# Antibody recognition of a carboxypeptidase regulatory-like domain

The target was a carboxypeptidase regulatory-like domain-containing protein from Chitinophagia.

Target sequence: MSIISKGIALLSMSAMLMFTACETVGGKGGNATLKVTPQHHGDNIDSCTIYIKYNVQDKPSTYDEQVKCVMENGKPVATFTNLNKGNYYVYGKGWDPGIEQEVEGGIPYTITEETTKEITVPVTETGH

Starting antibody Fv, numbered sequentially along each chain: VH: QVQLQQSDAELVKPGASVKISCKASGYNFTKFKYHWAKQKPEQGLEWIGYIYLKKGTIKYNEKFKGKATLTADKSSSTAYMQLNSLTSEDSAVYFCKRDDLEHWGQGTTLTVSS VL: DIQMTQSPASLSVSVGETVTITCRASENIYNELAWYQQKQGKSPQLLVYAASRLADGVPSRFSGSGSGTQYSLKINSLQSEDFGSYYCQHLLKLPLTFGGGTRLEIK

Backbone model:
């Protein structure tokens, strides 16, 4: 009697965990593509590298993958492929020739669909 | 010394056009973005747009499309903003600034009166 | 467009007091925010960029803080040269809108 009751509860918990595991485990192995364009003061930053960290929403000390931006249709794009749905921190570091300074910045991002998504990462001056 | 020197105050009639200049000195003019802003008395600032000489791009606040035209002359190191079809609502102080946020022109007062 | 709501619109204070000015953005601006000081009849001067970083030459009695949609400029131990107007501006995406300004006056 008690084993059957715990089995039902365990099955219910397993189903809930399977839902959350499918939606919250960031990293490689999925079919999502994330295309990232860095911007400073509303203008694209052509010379930039984009970094991502899996499974975090706050700025990390290290990153799991980095991609240098390449020009696509007149804008700089870093493309990350084969991502799972889940949580990421997306960070850019580059050079803004319009102010002759290094720029950096990042945002949390959650992939909810296994499609191609385009996002902007805001970057700003690193120091003076 | 990085400097942005704007043209003198203007008094013009409604319906006219005016061209405000912003002359750069002390650095390589063509490497930077130049923004323009409007300030009416006792009111806040409004961003008008920018011109980015290195990329050859010009962007406008939708509010100012058709009102403002941004240009530049590389040989004189001067950015320009033309304001068309002037009304009393265009009376304001206009500033140019470099995209680094630290270097502003001194402002140009435009008065549109009949 | 991102709306910037700045408060208070004006403030009357004495030298030596501490002042806080706030800006609220209509959406997350990810610390892409600058603060400017403008003296009567002069152009704006940069105080703070990236929400919290002091521009070169700005006295340490000025500080910026905030995140998301809520940002503040604080002036500790106000000096006579600090009176004037203050503006925030978001720098996330076009148009790069300003707050309505705060006039800081001598009490």
């Amino acid at each position: 009697m008690s084993i059957i009751s715990k089995g039902i509860a365990l099955l219910s918990m397993s189903a809930m965990l399977m839902f959350t595991a499918c939606e919250t485990v960031g990293g490689k192995g999925g079919n999502a593509t994330l295309k990232v364009t860095p911007q400073h003061h509303g203008d694209n930053i052509d010379s930039c590298t984009i970094y991502i960290k899996y499974n975090v929403q706050d700025k990390p000390s290290t990153y799991d993958e980095q991609v240098k931006c390449v020009m696509e249709n007149g804008k700089p794009v870093a493309t990350f492929t084969n991502l799972n749905k889940g949580n990421y921190y997306v960070y850019g570091k580059g050079w803004d020739p319009g102010i002759e300074q290094e720029v950096e910045g990042g945002i949390p991002y959650t992939i909810t669909e296994e499609t191609t998504k385009e996002i902007t990462v805001p970057v700003t001056e690193t120091g003076h | 010394q990085v400097q942005l020197q704007q043209s003198d105050a203007e008094l013009v009639k409604p319906g006219a056009s005016v061209k405000i200049s912003c002359k750069a000195s002390g650095y390589n003019f063509t490497k930077f973005k130049y923004h323009w802003a409007k300030q009416k008395p006792e009111q806040g600032l409004e961003w008008i747009g920018y011109i980015y000489l290195k990329k050859g791009t010009i962007k406008y606040n939708e509010k100012f499309k058709g009102k403002a035209t941004l240009t530049a002359d590389k040989s004189s190191s001067t950015a320009y903003m033309q304001l068309n079809s002037l009304t009393s609502e265009d009376s304001a102080v206009y500033f140019c600034k470099r995209d680094d946020l630290e270097h502003w022109g001194q402002g140009t007062t435009l008065t549109v009166s009949s | 467009d991102i709306q910037m709501t700045q408060s208070p619109a004006s403030l009357s204070v004495s030298v030596g007091e501490t002042v806080t000015i706030t800006c609220r953005a209509s959406e997350n601006i990810y610390n892409e925010l600058a603060w400017y000081q403008q003296k009567q009849g002069k152009s704006p001067q940069l105080l703070v960029y990236a929400a919290s970083r002091l521009a070169d030459g700005v006295p340490s009695r000025f500080s910026g803080s905030g995140s998301g949609t809520q940002y503040s400029l604080k002036i500790n131990s106000l000096q006579s040269e600090d009176f004037g107007s203050y503006y925030c501006q978001h720098l996330l995406k076009l148009p790069l809108t300003f707050g309505g300004g705060t006039r800081l006056e001598i009490k």

All structures and changes in binding described here were computed, and none was measured.

## The light-chain loops and the acidic patch

The first trial combined light-chain E32Y in CDR-L1 with light-chain R53S in CDR-L2, and the modelled interaction got stronger. Light-chain Glu32 had only rested against target Pro122. The tyrosine lay across target Pro122, Val123 and Thr124 and hydrogen-bonded to the backbone of Gly106 and Pro122. Light-chain Ser53 made no lasting contact, giving up the arginine's salt bridge to target Glu104 and its backbone hydrogen bonds. The broad aromatic contact probably outweighed that loss, although neither replacement was tested alone. Both entered the working design.

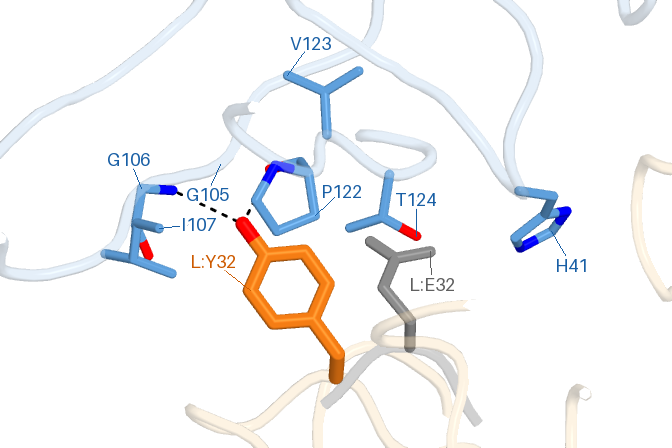
Light-chain E32Y beside target Gly106 and Pro122 to Thr124, with the old side chain gray, the new one orange and target residues blue. Only one of the repeated predictions is pictured each time, with dashes for its possible hydrogen bonds; the text follows the consensus of the predictions, so the two can differ.

With heavy-chain K33N in CDR-H1 and D99H in CDR-H3, the second trial underperformed the working design in silico by a wide margin. Heavy-chain Lys33 had formed salt bridges with target Asp43 and Asp96, whereas the shorter, neutral asparagine only grazed Asp43. Heavy-chain His99 hydrogen-bonded to target Asp96 but lost the aspartate's packing against His41 and Ile99. Removing a positive charge from between two carboxylates was a likely part of the cost.

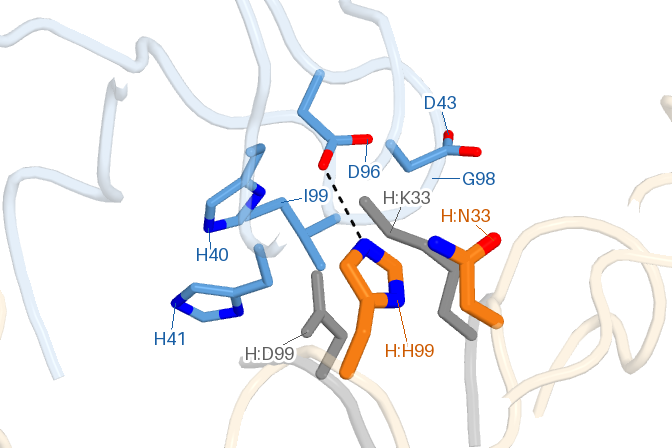
Heavy-chain D99H and K33N among target His40, His41, Asp43 and Asp96.

The third trial paired heavy-chain K33N with its neighbor F32R, which was predicted to impair binding. Heavy-chain Phe32 had covered target Gly98, Ile99 and Glu100, while the arginine engaged only Ile99. The salt bridges of heavy-chain Lys33 again disappeared, and heavy-chain Asp99 lost its hold on target His41. Two setbacks sharing K33N suggested that the lysine mattered, without isolating its effect.

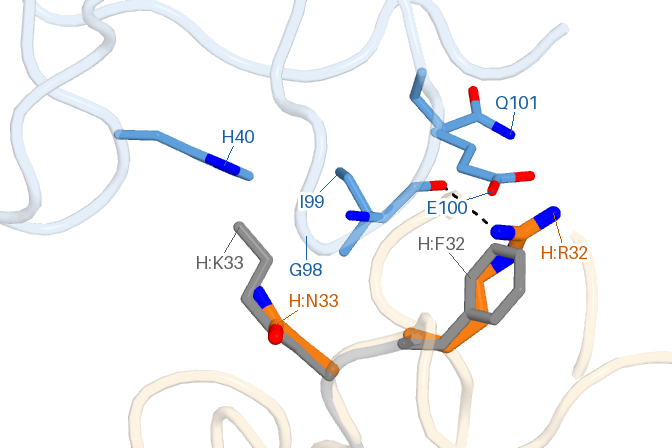
Heavy-chain F32R and K33N near target Gly98, Ile99 and Glu100, with the old binder laid onto the new pose.

## CDR-L3 and the target loop around His41

Light-chain L92F, in CDR-L3, left the modelled interaction about the same in the fourth trial. Leucine and phenylalanine both leaned on target Pro122, so the larger ring found no new partner. The working design kept leucine.

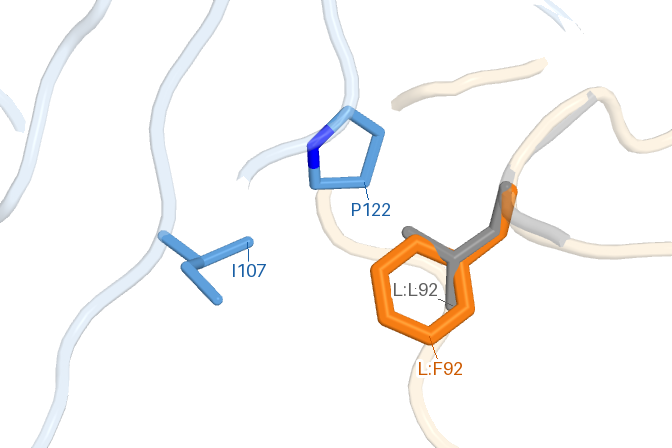
Light-chain L92F beside target Ile107 and Pro122.

The fifth trial joined heavy-chain K55Y in CDR-H2 to light-chain L92M and was predicted to impair binding severely. Heavy-chain Lys55 had made a salt bridge to target Asp43 and a hydrogen bond to the backbone of Asn44. Tyrosine could not supply that charge, but the variant could not be placed reliably on the target, so no new contacts were available to explain the result.

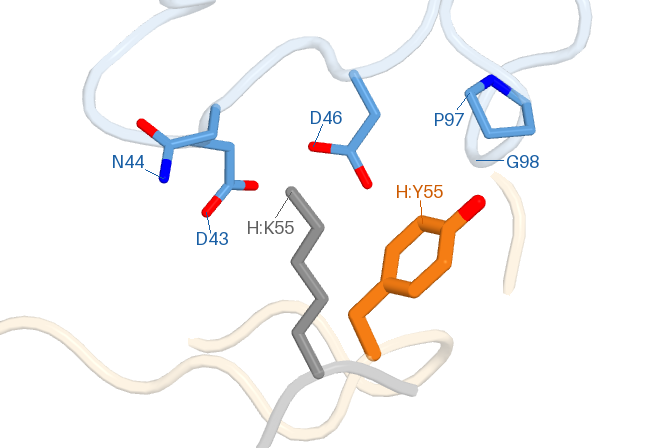
Heavy-chain K55Y with target Asp43, Asn44 and Asp46.

In the sixth trial, light-chain L91D outperformed the working design in silico. The leucine had simply packed against target His41. Aspartate preserved that contact and added a hydrogen bond to target Thr124, while heavy-chain Tyr50 gained packing and a backbone hydrogen bond at His41. A site bordered by histidine and threonine apparently suited a small hydrogen-bond acceptor better than a hydrocarbon. The replacement was carried forward.

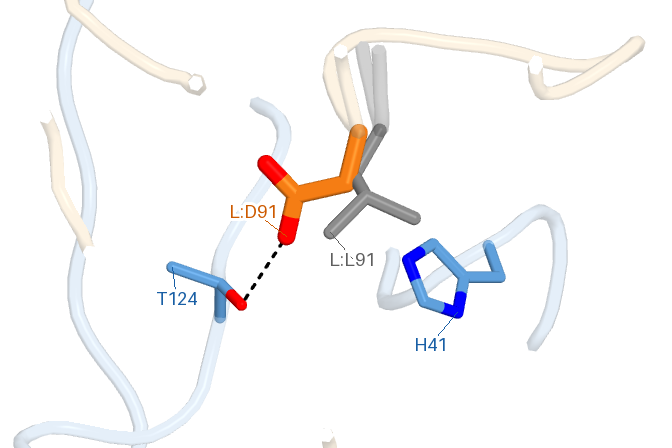
Light-chain L91D with target His41 and Thr124.

## In and around CDR-L2 and CDR-H2

The seventh trial, light-chain S52D, made no appreciable difference to predicted binding. Neither serine nor aspartate at this CDR-L2 position kept in contact with the target, and the replacement was set aside.

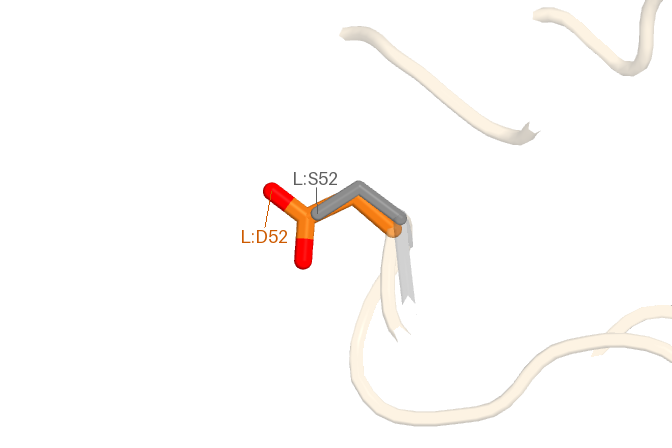
Light-chain S52D, with no target residue near enough to be drawn.

Heavy-chain Y50N and the light-chain framework replacement Y49F performed on a par with the working design in silico in the eighth trial. Heavy-chain Asn50 scarcely reached target His41, and light-chain Phe49 lost a hydrogen bond to the backbone of target Thr126 while still lying along the C-terminal tail. New contacts elsewhere, including a salt bridge from heavy-chain Lys59 to target Asp43, may have compensated. Both tyrosines stayed.

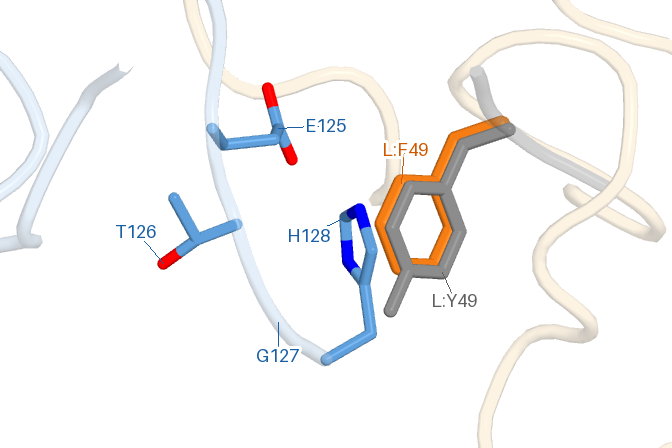
Light-chain Y49F beside target Glu125 to His128.

The ninth trial introduced heavy-chain Y50H and, in CDR-H3, E102Y, and the modelled interaction got weaker. Heavy-chain His50 retained the hydrogen bond to the backbone of target His41 and added one to Asp43, but lost the tyrosine's packing. Heavy-chain Glu102 had lain against target His128, whereas its replacement merely brushed Gly127. Heavy-chain Lys55 also exchanged target Asp43 for Asp46 as its salt-bridge partner. With gains and losses so mixed, no single cause stood out.

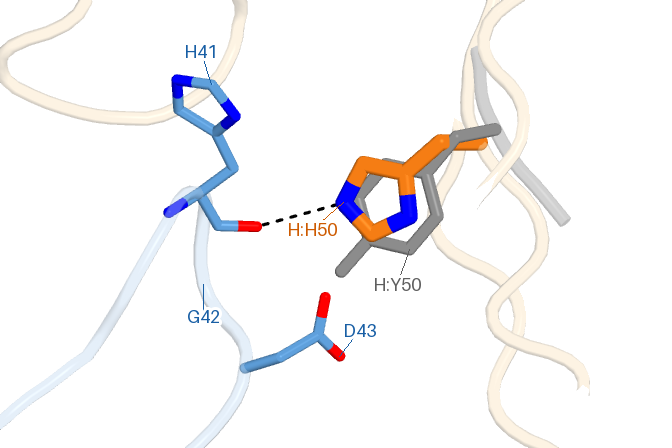
Heavy-chain Y50H near target His41, Gly42 and Asp43.

## From target Glu125 to the flanks of the interface

In the tenth trial, heavy-chain F32Q and L101R left predicted binding essentially unchanged. In CDR-H3, Arg101 kept the leucine's contacts with target Glu125 and added a salt bridge there, along with a hydrogen bond to Thr124. However, light-chain Asp91 lost its own bond to that threonine, and heavy-chain Gln32 traded aromatic packing for a hydrogen bond to the backbone of target Gly98. The gains and losses seemed to cancel, and neither replacement was kept.

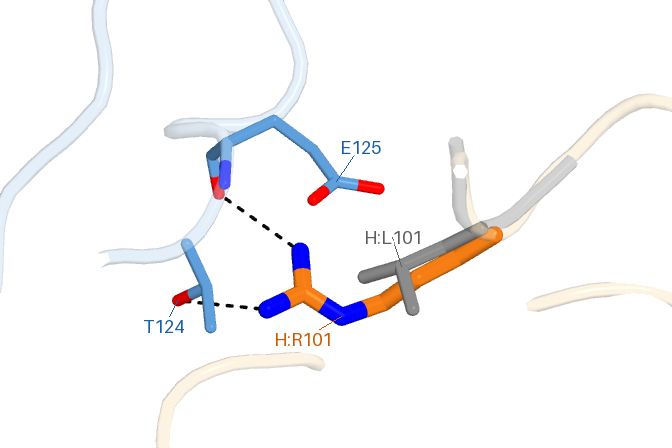
Heavy-chain L101R with target Thr124 and Glu125.

The eleventh trial combined heavy-chain K55R with light-chain Y30N, and the modelled interaction became far weaker. The arginine preserved the salt bridge to target Asp43 and the backbone hydrogen bond to Asn44, though not the lysine's packing. In CDR-L1, Tyr30 had spanned target Ile107 and Pro108, but asparagine reached only Ile107. Reduced packing at either site could have contributed.

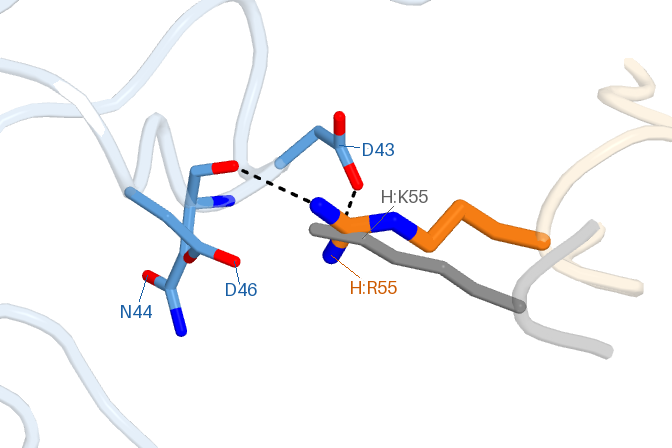
Heavy-chain K55R near target Asp43, Asn44 and Asp46.

Light-chain Y30R, tested alone in the twelfth trial, greatly underperformed in silico. Arginine still touched target Ile107 and Pro108, so a missing contact was not the explanation. Together with the preceding trial, this suggested that the nonpolar patch preferred a flat aromatic ring to a small polar or flexible charged side chain. Heavy-chain Asp99 and light-chain Asp91 also came close to target Glu125, possibly adding repulsion.

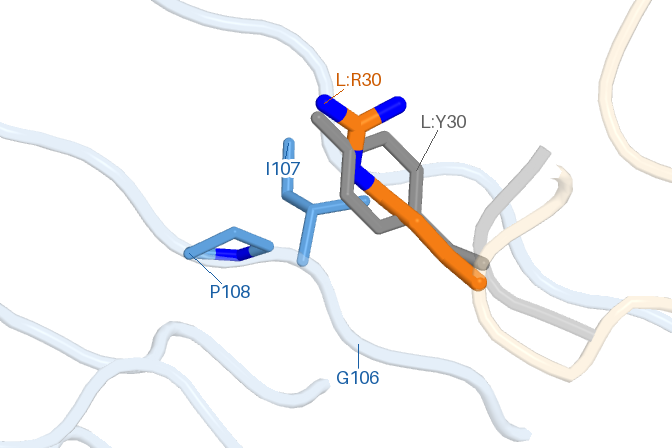
Light-chain Y30R beside target Gly106, Ile107 and Pro108.

## The acidic residues of CDR-H3

Heavy-chain D100L and E102S, the thirteenth trial, were predicted to impair binding. Leucine removed a negative charge near target Glu125 and engaged that residue, but abandoned the aspartate's contact with Ile99. Heavy-chain Ser102 no longer reached target His128, and light-chain Tyr49 and Asp56 also lost contacts with the tail. Relief of repulsion apparently did not repay these losses.

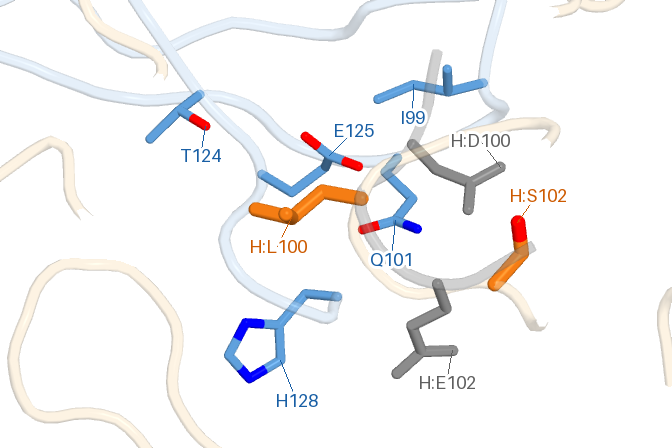
Heavy-chain D100L and E102S with target Ile99, Glu125 and His128.

The fourteenth trial made two conservative heavy-chain replacements, F32Y and D99E, and the modelled interaction held roughly level. The tyrosine hydrogen-bonded to target Glu100, and the longer glutamate bonded to both His40 and His41. The glutamate also lay near the like charge of target Glu125, while light-chain Asp91 lost its bond to Thr124, which may have offset the additions. The working design stayed as it was.

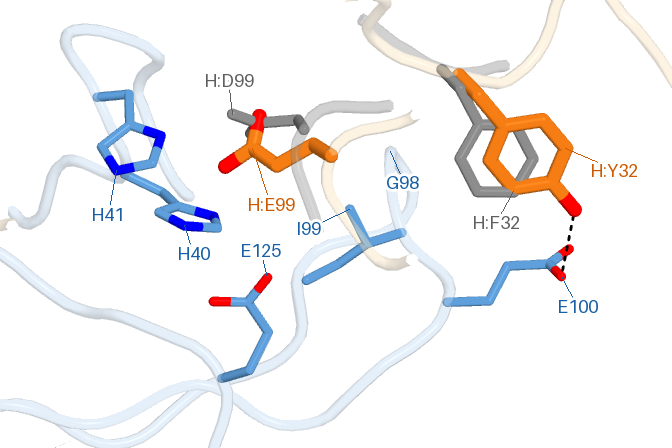
Heavy-chain D99E and F32Y among target His40, His41, Ile99, Glu100 and Glu125.

## CDR-L3 and CDR-H1

With light-chain L92T and L96F in the fifteenth trial, the modelled interaction got much weaker. The smaller threonine hardly met target Pro122, while the phenylalanine packed against His41 as leucine had. Elsewhere, heavy-chain Lys33 lost its salt bridge to target Asp43, and light-chain Asp91 its bond to Thr124. Less nonpolar surface at one position and more bulk at the other may have shifted the fit.

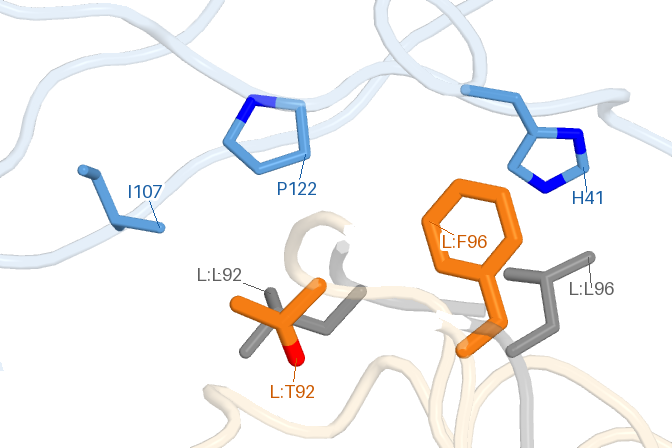
Light-chain L96F and L92T with target His41, Ile107 and Pro122.

The sixteenth trial, heavy-chain H35T with light-chain L92F, was predicted to improve binding. In CDR-H1, His35 had only skimmed target His41, and threonine made no stable contact. Light-chain Phe92 now reached target Ile107 as well as Pro122, and heavy-chain Lys33 gained packing and a backbone hydrogen bond with target Gly98. L92F alone had been neutral before L91D was adopted, so the gain could have come from H35T, the changed background or the combination. Both replacements joined the working design.

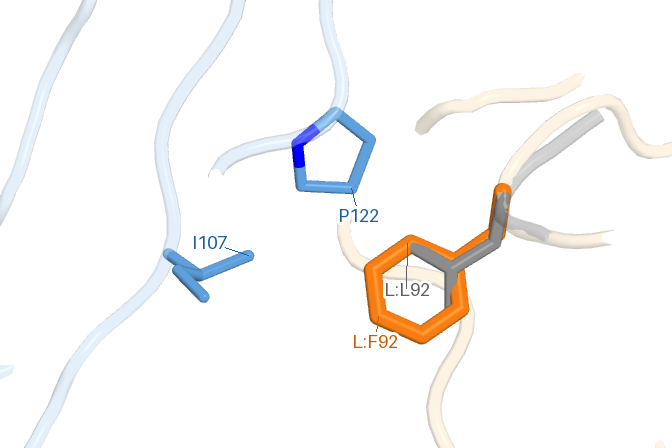
Light-chain L92F with target Ile107 and Pro122.

Heavy-chain K31D reversed a charge in CDR-H1 in the seventeenth trial, with little effect in silico. By then the lysine made only glancing contact with target Pro97, Gly98 and Glu100, and aspartate was similarly peripheral. It was not adopted.

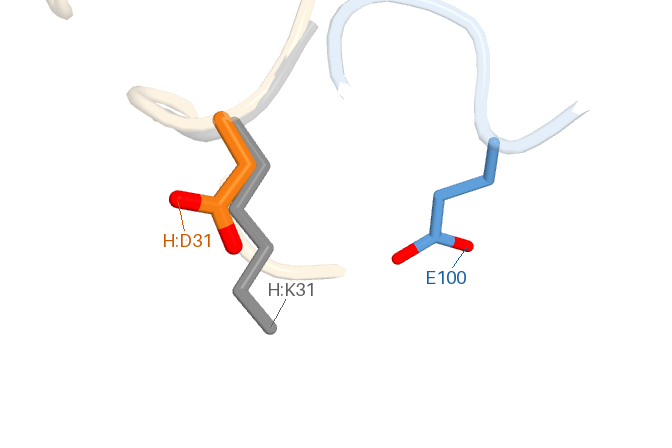
Heavy-chain K31D near target Glu100.

## The assembled interface

The best design came from the sixteenth trial and far outperformed the starting antibody in silico. It carried heavy-chain H35T and light-chain E32Y, R53S, L91D and L92F, and its interface was predicted with confidence.

Final design: VH: QVQLQQSDAELVKPGASVKISCKASGYNFTKFKYTWAKQKPEQGLEWIGYIYLKKGTIKYNEKFKGKATLTADKSSSTAYMQLNSLTSEDSAVYFCKRDDLEHWGQGTTLTVSS VL: DIQMTQSPASLSVSVGETVTITCRASENIYNYLAWYQQKQGKSPQLLVYAASSLADGVPSRFSGSGSGTQYSLKINSLQSEDFGSYYCQHDFKLPLTFGGGTRLEIK

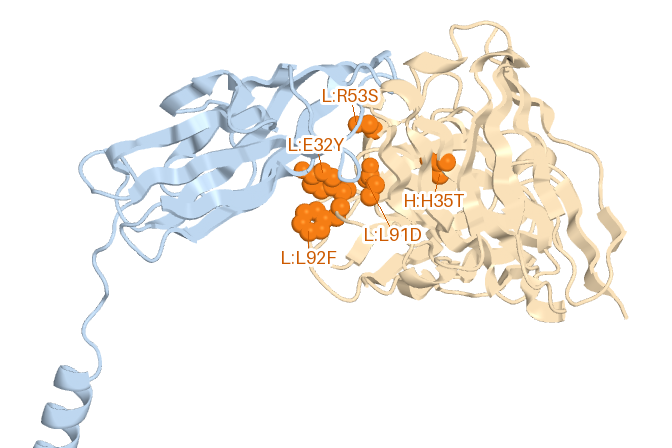
The whole final complex, with the target pale blue, the binder pale orange and side chains that differ from the start shown as orange spheres.

The predictions favored aromatic side chains at light-chain positions 30 and 32, covering target Ile107, Pro108 and Pro122 to Thr124, with a sizeable nonpolar neighbor at light-chain 92. They favored lysines at heavy-chain 33 and 55, facing the acidic patch of target Asp43 and Asp96. Around target His41, the preference was for hydrogen-bonding carboxylates at light-chain 91 and heavy-chain 99, while heavy-chain Leu101 and Glu102 helped hold the tail at Glu125 and His128.

The changes to avoid, mostly inferred from paired replacements, were removing those positive charges, replacing the ring of light-chain Tyr30, giving up heavy-chain Glu102, and shrinking light-chain 92 while enlarging 96. Charge changes at the periphery brought no predicted benefit, and neither did new polar contacts that came at the expense of existing ones.